The target is a zinc/iron-chelating domain-containing protein from Halobacteriovorax, or possibly one domain of it.

Target sequence: MTNKAQNLYEHLLSSFELPNYAVRRSVLNENMNSLLDREINCFSCSGLCCTFVSNSMQTDPVQTLELYLFLKDNNRWNDELIAELKEVIRNNRLDYEIQTGAGSMFRRTYTCPFYNKGPKGCSISPEWKPFGCLGFNAKSSGASEGSDCHSDLDLLQKREDLFEGREELANHYLKEKLDLYWDKLPMPVALLELNKKLISEEV

Starting binder, an 80-residue helical miniprotein: GPSREQIIRMLYSQLAVVLIDRYDEDGSEESKQRLDNFGDRLGEYIVNDPAIFDQLAELFPGEDRERAEELIEEYKARLQ

Predicted complex (target, then binder):
């Protein structure tokens, strides 16, 4: 299972000349380090961005595969995690998309299953976190409680532009290879859907 | 504490669950239409006027309306 997923990931990176998970996140993590130098950080934060208050994270197939590999490599993909993912989906009905017209959807909030409550609230290593998590920052010192945090869309676009559309090609390849119906889903749904396809005999 | 927009999105997320669960339970065209109307209303007024919350409650039938009104009252208190 891990071998199959790892081999798929390595093939995808080589086919599209795409750097690995760490390099693809480097500009976001460098920004977080510069914020830390200005005492803007999540270590003293309540972690509201990971909770039902603020979190509406969705992940594309490539980011989902990277997170899946992190979980597998750390022996964290197990029945307890699967139950937690299902519980979050059930309680927030993340399995249902609400259309708001013109092809738009309402992004609902949920408490992330990887939230540890309090300082250092996320249990995912920064090199593996979804881009939206890494690009969701406070604007000023002392505002790390989450109420002043927002998506840094310019930074996220700068990150994406570095790879000149190769990420889009890689995501399209995964969709075709694994017969995925989605461009992005709420992270818990994306993880379970990806796993379902990876353990299928007809991958 | 949470911003006004965060509080509103939390409310809408919980209201959505009520309607989705009802549709799941009865599968009726009426329940589907209420869910579609909810989505349409959110698309028109994504944020803003607390007065819209009472209008949203009108989309909820029977005991679901009581549940929606309870959620609305809870979140209105947080906005003060």
């Amino acid at each position: 299972m891990t071998n199959k997923a790892q081999n798929l990931y390595e093939h995808l990176l080589s086919s599209f000349e795409l750097p690995n998970y760490a390099v693809r996140r480097s500009v976001l993590n460098e920004n977080m380090n510069s914020l830390l130098d200005r005492e803007i950080n999540c270590f003293s934060c309540s972690g509201l961005c990971c909770t039902f208050v603020s979190n509406s994270m969705q992940t594309d197939p490539v980011q989902t595969l990277e997170l899946y590999l992190f979980l597998k490599d750390n022996n964290r993909w197990n029945d307890e995690l699967i139950a937690e993912l299902k519980e979050v989906i059930r309680n927030n009905r993340l399995d249902y998309e609400i259309q708001t017209g013109a092809g738009s959807m309402f992004r609902r909030t949920y408490t992330c299953p990887f939230y540890n409550k309090g300082p250092k609230g996320c249990s995912i290593s920064p090199e593996w976190k979804p881009f939206g998590c890494l690009g969701f920052n406070a604007k000023s010192s002392g505002a790390s409680e989450g109420s002043d945090c927002h998506s840094d869309l310019d930074l996220l676009q700068k990150r994406e532009d570095l790879f000149e559309g190769r990420e889009e090609l890689a995501n399209h390849y995964l969709k075709e290879k694994l017969d995925l119906y989605w461009d992005k889903l709420p992270m818990p749904v994306a993880l379970l859907e990806l796993n379902k396809k990876l353990i299928s005999e007809e991958v | 504490g949470p911003s006004r927009e965060q509080i509103i999105r939390m409310l809408y997320s919980q209201l959505a669950v009520v309607l989705i669960d009802r549709y799941d339970e009865d599968g009726s065209e009426e329940s589907k239409q209420r869910l579609d109307n909810f989505g349409d209303r959110l698309g028109e007024y994504i944020v803003n006027d607390p007065a819209i919350f009472d209008q949203l409650a009108e989309l909820f039938p029977g005991e679901d309306r009581e549940r929606a009104e309870e959620l609305i009252e809870e979140y209105k208190a947080r906005l003060q």

The site on the target is mostly loops. They present the hydrophobic side chains of Phe52, Val53, Tyr96, Ile98 and Phe106, a stretch from Arg107 to Thr109 that offers hydrogen bonds, and the positively charged Arg93. The binder lays its first helix across this surface, with its second helix alongside.

All structures and changes in binding here come from computation, and none has been measured. Each round edits the current lead, the best binder up to that point.

## Round 1: Position 10

In your view, does Met10Ala, in the binder's first helix, push the predicted affinity up or down?

Result: Neither direction, it seems, and the starting design remains the current lead. Met10 rests against the target's Phe52 and Val53, while alanine reaches only Val53. The binder's Gln6 also loses its contacts with Val53 and the Gly146 backbone, and its Ser13 slips off Phe52. These losses cost little overall, which suggests that methionine's length is dispensable.

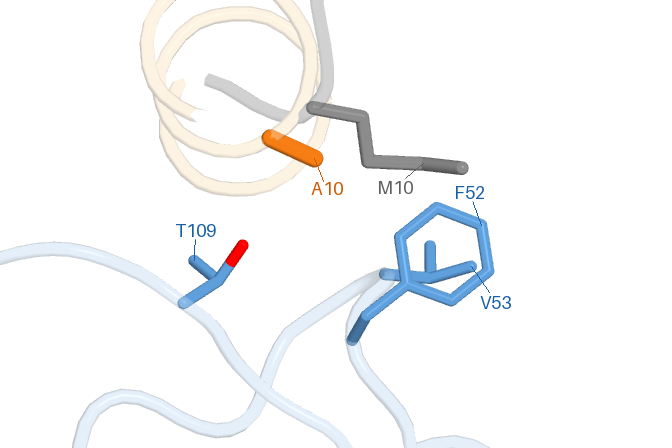
Met10Ala beside the target's Phe52, Val53 and Thr109, with the old side chain in gray, the new one in orange and target residues in blue. Throughout, dashed lines are the polar contacts of just the one model drawn; only those that persist from model to model count as bonds in the text.

## Round 2: Position 39

Does the Gly39Thr variant, edited in the second helix, retain less predicted affinity than the current lead?

Result: Yes, it retains less, and the edit is dropped. Gly39 only grazes the target's Ile98, Gln99 and Thr100. Threonine packs against Ile98, but the binder's Phe38 loses that same partner and its Arg9 comes off Phe106. A branched side chain probably crowds a place where glycine lets the helix lie close.

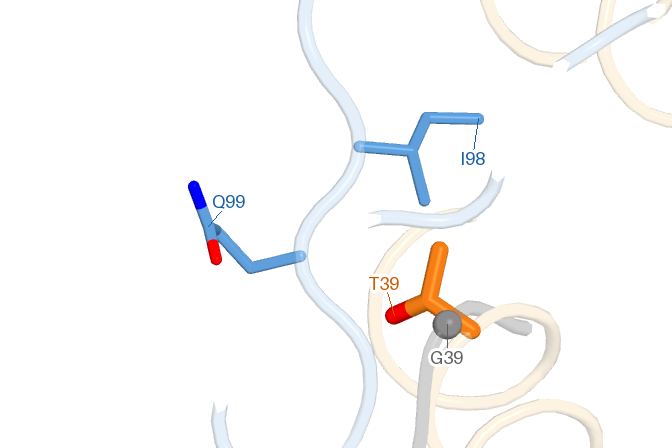
Gly39Thr with the target's Ile98 and Gln99.

## Round 3: Positions 13 and 35

In the model, will the target be bound less tightly after Ser13Asn in the first helix and Leu35Ile in the second?

Result: No, more tightly, and both edits enter the current lead. Ser13 packs against the target's Phe52 and Arg108 and hydrogen-bonds to the side chain and backbone of Thr109. Asparagine keeps all this, adds a hydrogen bond to Arg108 and packs against Phe106 and Thr109. Its longer amide, both donor and acceptor, seems well suited to this polar stretch.

Ile35 keeps leucine's contact with the target's Tyr96 and also reaches Ile98, while the binder's Arg9 loses its hold on Phe106 and the Arg107 backbone. This round alone cannot divide the credit between the edits.

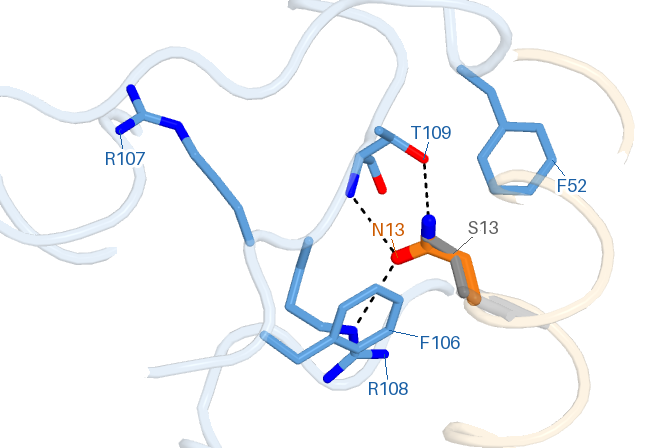
Ser13Asn among the target's Phe52, Phe106, Arg107, Arg108 and Thr109.

## Round 4: Position 41

Is predicted binding gained or reduced with Arg41Phe, in the second helix?

Result: Gained, so Phe41 is carried forward. Neither side chain makes lasting contact with the target, and the binder's Arg9 even loses its packing against Thr109. The contacts do not explain the gain, though an effect on the binder's own fold or charge is possible.

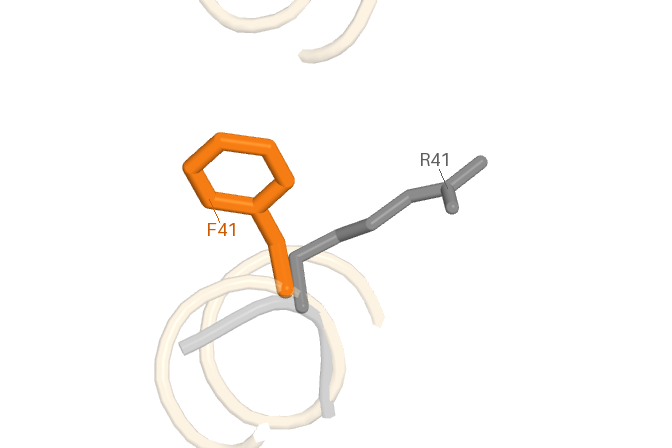
Arg41Phe, with no target residue near enough to be drawn.

## Round 5: Positions 6 and 23

Can Gln6Met and Tyr23Trp, both in the first helix, be regarded as beneficial for modelled engagement of the target?

Result: No, together they are detrimental, and neither is kept. Met6 retains glutamine's contact with the target's Val53 and adds Gly146, while Trp23 lies against Tyr96 as tyrosine does. The contacts give no clear reason for the decline, and either edit could be responsible.

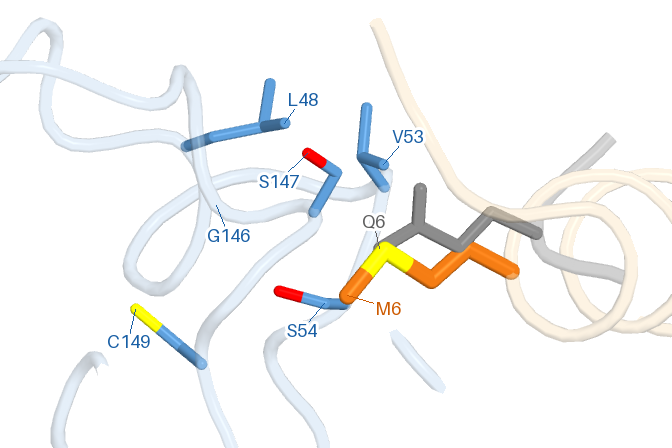
Gln6Met near the target's Val53, Ser54, Gly146 and Cys149.

## Round 6: Positions 10, 38 and 39

Might a variant with Met10Phe, Phe38Leu and Gly39Arg be expected to bind more poorly?

Result: Yes, far poorer binding is expected, and the current lead stands. Phe10 meets the target's Phe52 and Val53, just as methionine does. In the second helix, Leu38 gives up phenylalanine's faint touch on Ile98, and Arg39 hydrogen-bonds to the Gln99 backbone.

Meanwhile the binder's Asn13 loses its Phe106 packing and its bond to Arg108, and Ile20 leaves Ile98. Bulk at position 39 may be prying the interface apart, consistent with round 2, but the other edits could contribute.

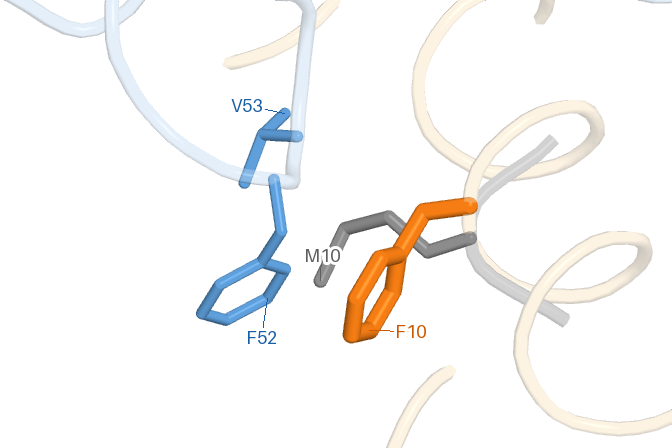
Met10Phe with the target's Phe52 and Val53.

## Round 7: Positions 24 and 39

Which way would you expect Asp24Gln and Gly39Trp to move the computed affinity, up or down?

Result: Down, by a large margin, so both are discarded. Asp24, in the first helix, forms a salt bridge with the target's Arg93. Neutral glutamine still touches that arginine but cannot pair with its charge.

Trp39 packs against the target's Ile98 and Phe106, but the binder shifts position. Its Ile20 and Ile35 lose Ile98, and its Asn13 loses the bond to Arg108. Both the missing charge and a wedging indole ring are plausible causes.

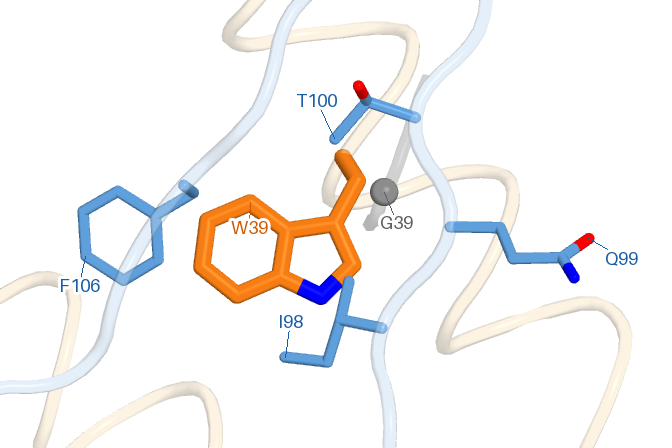
Gly39Trp with the target's Ile98, Gln99, Thr100 and Phe106.

## Round 8: Positions 6, 32 and 38

Does a variant with Gln6Arg, Lys32Leu and Phe38Trp retain less predicted affinity than the current lead?

Result: Yes, it retains less and is set aside. Arg6 keeps the contact with the target's Val53 and adds hydrogen bonds to Ser54 and the backbones of Gly146 and Cys149. In the second helix, Leu32 and Trp38 only brush Tyr96 and Ile98 respectively, like the residues they replace.

Elsewhere, the binder's Tyr12 stops packing against Phe106, Asn13 against Thr109 and Ile35 against Ile98. New bonds at the rim apparently fail to repay looser packing at the center.

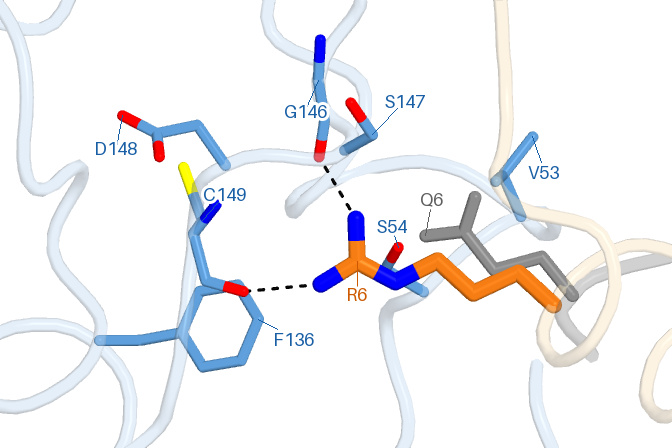
Gln6Arg near the target's Val53, Ser54, Gly146 and Cys149.

## Round 9: Position 13

Will the target be bound less tightly, by prediction, after Asn13Ser restores the starting residue?

Result: Yes, less tightly, so Asn13 stays. Serine still hydrogen-bonds to the target's Thr109, but loses the bond to Arg108 and the packing against Phe106 and Thr109. The binder's Arg9 picks up contact with Thr109, and its Asp21 with Arg93, without making up the difference. This lone edit shows that asparagine is preferred to serine here, probably for its longer reach.

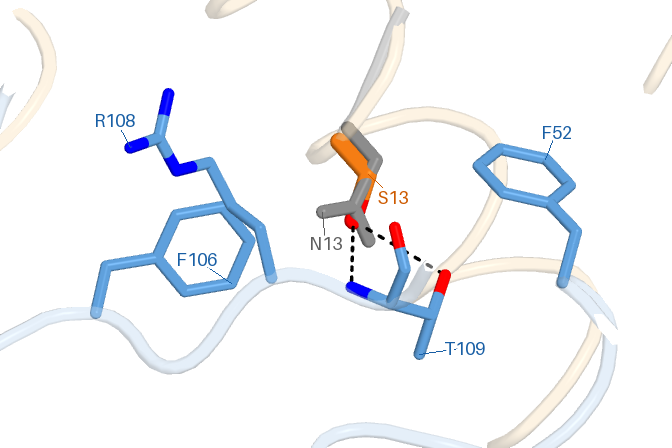
Asn13Ser with the target's Phe52, Phe106, Arg108 and Thr109.

## Round 10: Positions 14, 23 and 39

Is modelled binding gained or reduced with Gln14Glu, Tyr23Val and Gly39Ser?

Result: Greatly reduced, and none of the edits is kept. The variant cannot be placed reliably on the target, so its contacts are unknown. In the current lead, Gln14 lies against the target's Phe52 and Tyr23 against Tyr96. The edits bring a charge to the first of these rings, withdraw an aromatic partner from the second and add a side chain at the close-lying position 39. Any of these could do harm.

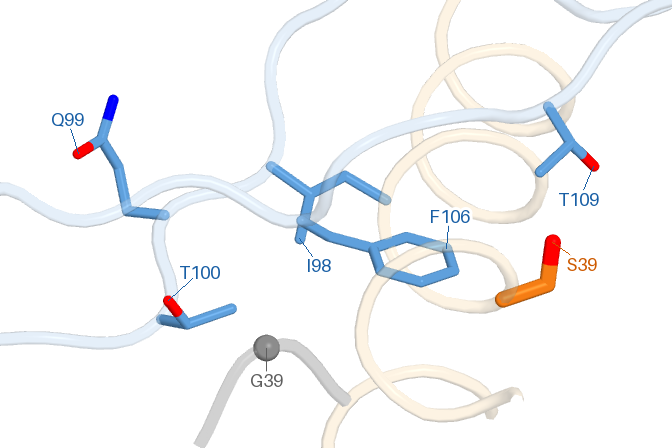
Gly39Ser, with the variant overlaid on the earlier design's pose, near the target's Ile98, Gln99, Thr100 and Phe106.

## Round 11: Positions 10, 20 and 43

Do Met10Leu, Ile20Trp and Gly43Ser count as beneficial for predicted engagement of the target?

Result: No, the set is strongly detrimental and is dropped. No dependable bound structure emerges. In the current lead, Ile20 of the first helix nestles among the target's Arg93, Tyr96 and Ile98, where tryptophan may be too large. Leu10 alters a contact with Phe52 and Val53, and Ser43 adds bulk where the second helix skims Thr100, so the cause remains open.

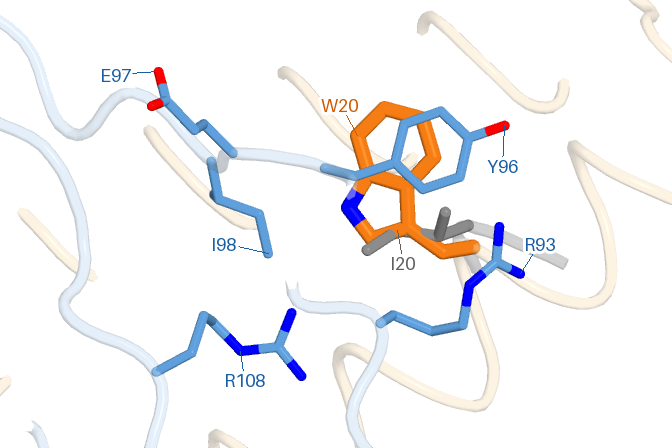
Ile20Trp among the target's Arg93, Tyr96, Ile98 and Arg108.

## Round 12: Positions 12, 23 and 40

Might the variant carrying Tyr12His, Tyr23Phe and Asp40Val be expected to bind more poorly?

Result: Yes, much poorer binding is expected, and the current lead is unchanged. The variant's placement is too uncertain to read contacts from. Histidine offers a smaller, more polar ring where Tyr12 meets the target's Phe106, and Phe23 removes a hydroxyl from the ring beside Tyr96. Valine, a weak helix former, replaces a second-helix aspartate that hardly reaches Gln99. These effects cannot be separated.

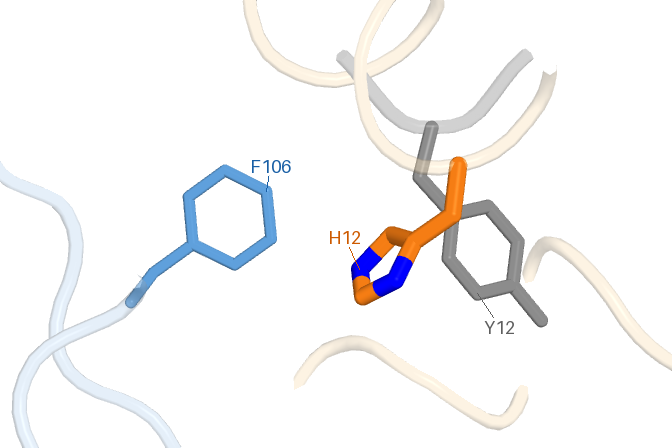
Tyr12His beside the target's Phe106.

## Round 13: Positions 9, 12 and 58

What is your guess for Arg9Tyr, Tyr12Leu and Glu58Asp: does the predicted affinity go up or down?

Result: Up, and all three edits join the current lead. Going into this round, Arg9 offers only a hydrogen bond to the backbone of the target's Arg107. Tyrosine preserves that bond and packs against Phe106, Arg107 and Thr109. Leu12, about a turn along the first helix, keeps the contact with Phe106, while position 58, in the third helix, stays clear of the target.

The binder's Ala16 now reaches Phe106 too, and its Leu42 reaches Thr100. A snugger hydrophobic fit around Phe106 is a likely explanation, although no single edit can claim the gain.

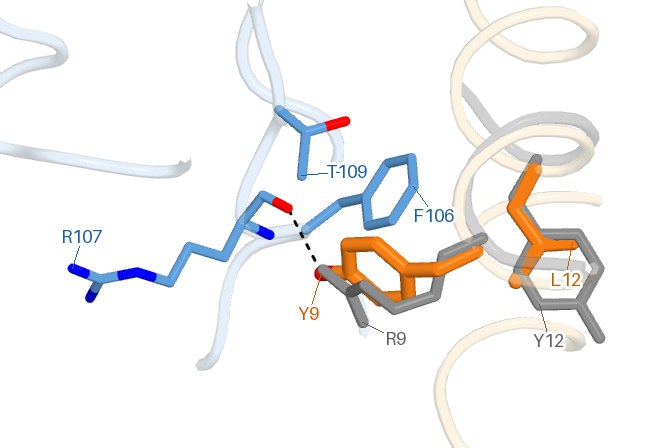
Arg9Tyr and Tyr12Leu with the target's Phe106, Arg107 and Thr109.

## Round 14: Position 35

Does the Ile35Val variant retain less computed affinity than the current lead?

Result: No, it retains about the same, and Ile35 stays. Valine is shorter by a carbon but has the same branching near the backbone, and it still packs against the target's Tyr96 and Ile98. Either side chain seems sufficient for this hydrophobic patch.

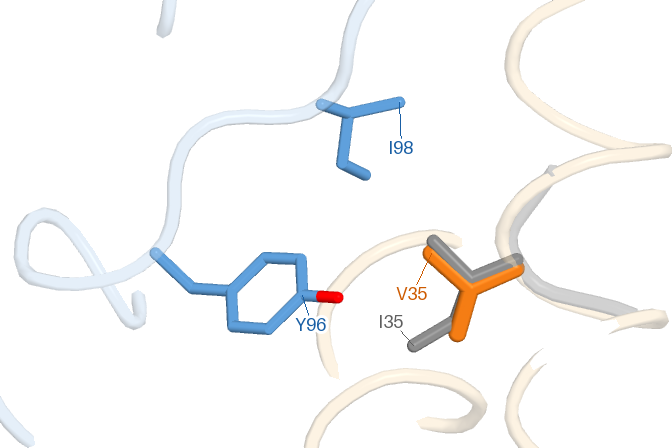
Ile35Val with the target's Tyr96 and Ile98.

## Round 15: Position 14

Is the target predicted to be bound less tightly after Gln14Met?

Result: Yes, far less tightly, so Gln14 remains. Both side chains pack against the target's Phe52, and the binder's Phe38 even gains contact with Ile98 and Phe106. The contacts leave this large drop unexplained. Glutamine's neutral amide may matter in some other way, which would also fit round 10.

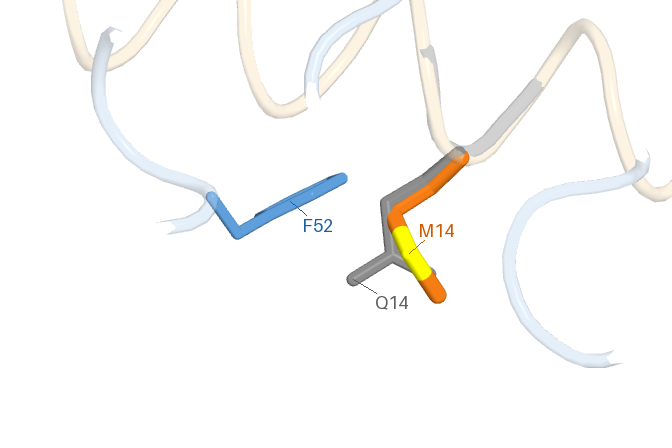
Gln14Met beside the target's Phe52.

## Round 16: Positions 21, 32 and 38

Do Asp21Gly, Lys32Ile and Phe38Ile bring a gain or a reduction in predicted binding?

Result: A large reduction, and none is adopted. Asp21 forms salt bridges with the target's Arg90 and Arg93. Glycine forfeits them and may also loosen the first helix. Ile32 and Ile38 give up their predecessors' light contacts, with Tyr96 and with Ile98 and Phe106 respectively. The binder's Ala16 also leaves Phe106, and its Leu42 leaves Thr100. The lost charge pairing is a natural suspect, though it is not tested alone.

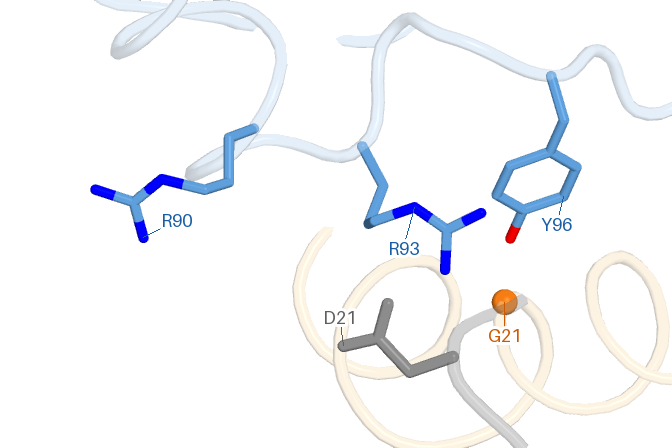
Asp21Gly with the target's Arg90, Arg93 and Tyr96.

## What the predictions favor

The best design is the current lead from round 13, which carries Arg9Tyr, Tyr12Leu, Ser13Asn, Leu35Ile, Arg41Phe and Glu58Asp. It is predicted to bind far better than the starting design, and its interface is modelled with confidence.

Final binder: GPSREQIIYMLLNQLAVVLIDRYDEDGSEESKQRIDNFGDFLGEYIVNDPAIFDQLADLFPGEDRERAEELIEEYKARLQ

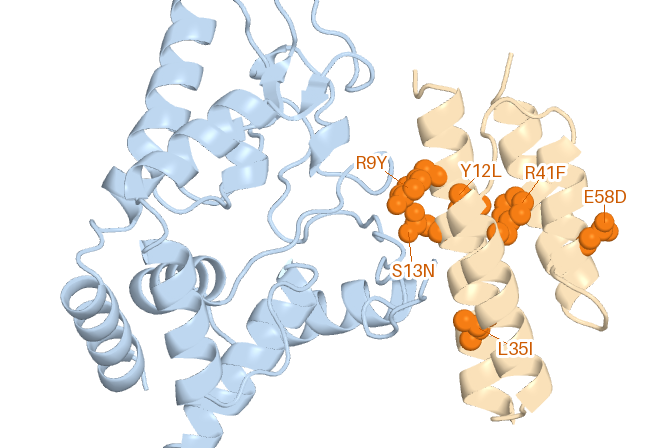
The final complex, with the target in pale blue, the binder in pale orange and side chains that differ from the start as orange spheres.

The predictions favor a first helix that combines close packing with well-placed polar groups. Asparagine at binder position 13 hydrogen-bonds to the target's Arg108 and Thr109 and outperforms serine. The binder's Tyr9, Leu12, Ala16 and Leu42 surround the target's Phe106, while Ile20, Tyr23 and isoleucine or valine at 35 cover the Tyr96 and Ile98 patch. Aspartates at 21 and 24 meet the target's Arg93, with Asp21 also reaching Arg90, though their importance is inferred from combined edits.

Glutamine at binder position 14 and phenylalanine at 41 are favored for reasons the contacts do not reveal, while position 10 tolerates alanine. The predictions argue against methionine at 14 and against replacing Gly39, since every variant with a side chain there fares worse. With less certainty, they also discourage bulk at position 20, removal of the acidic side chains, and new contacts at the rim that come at the expense of central packing.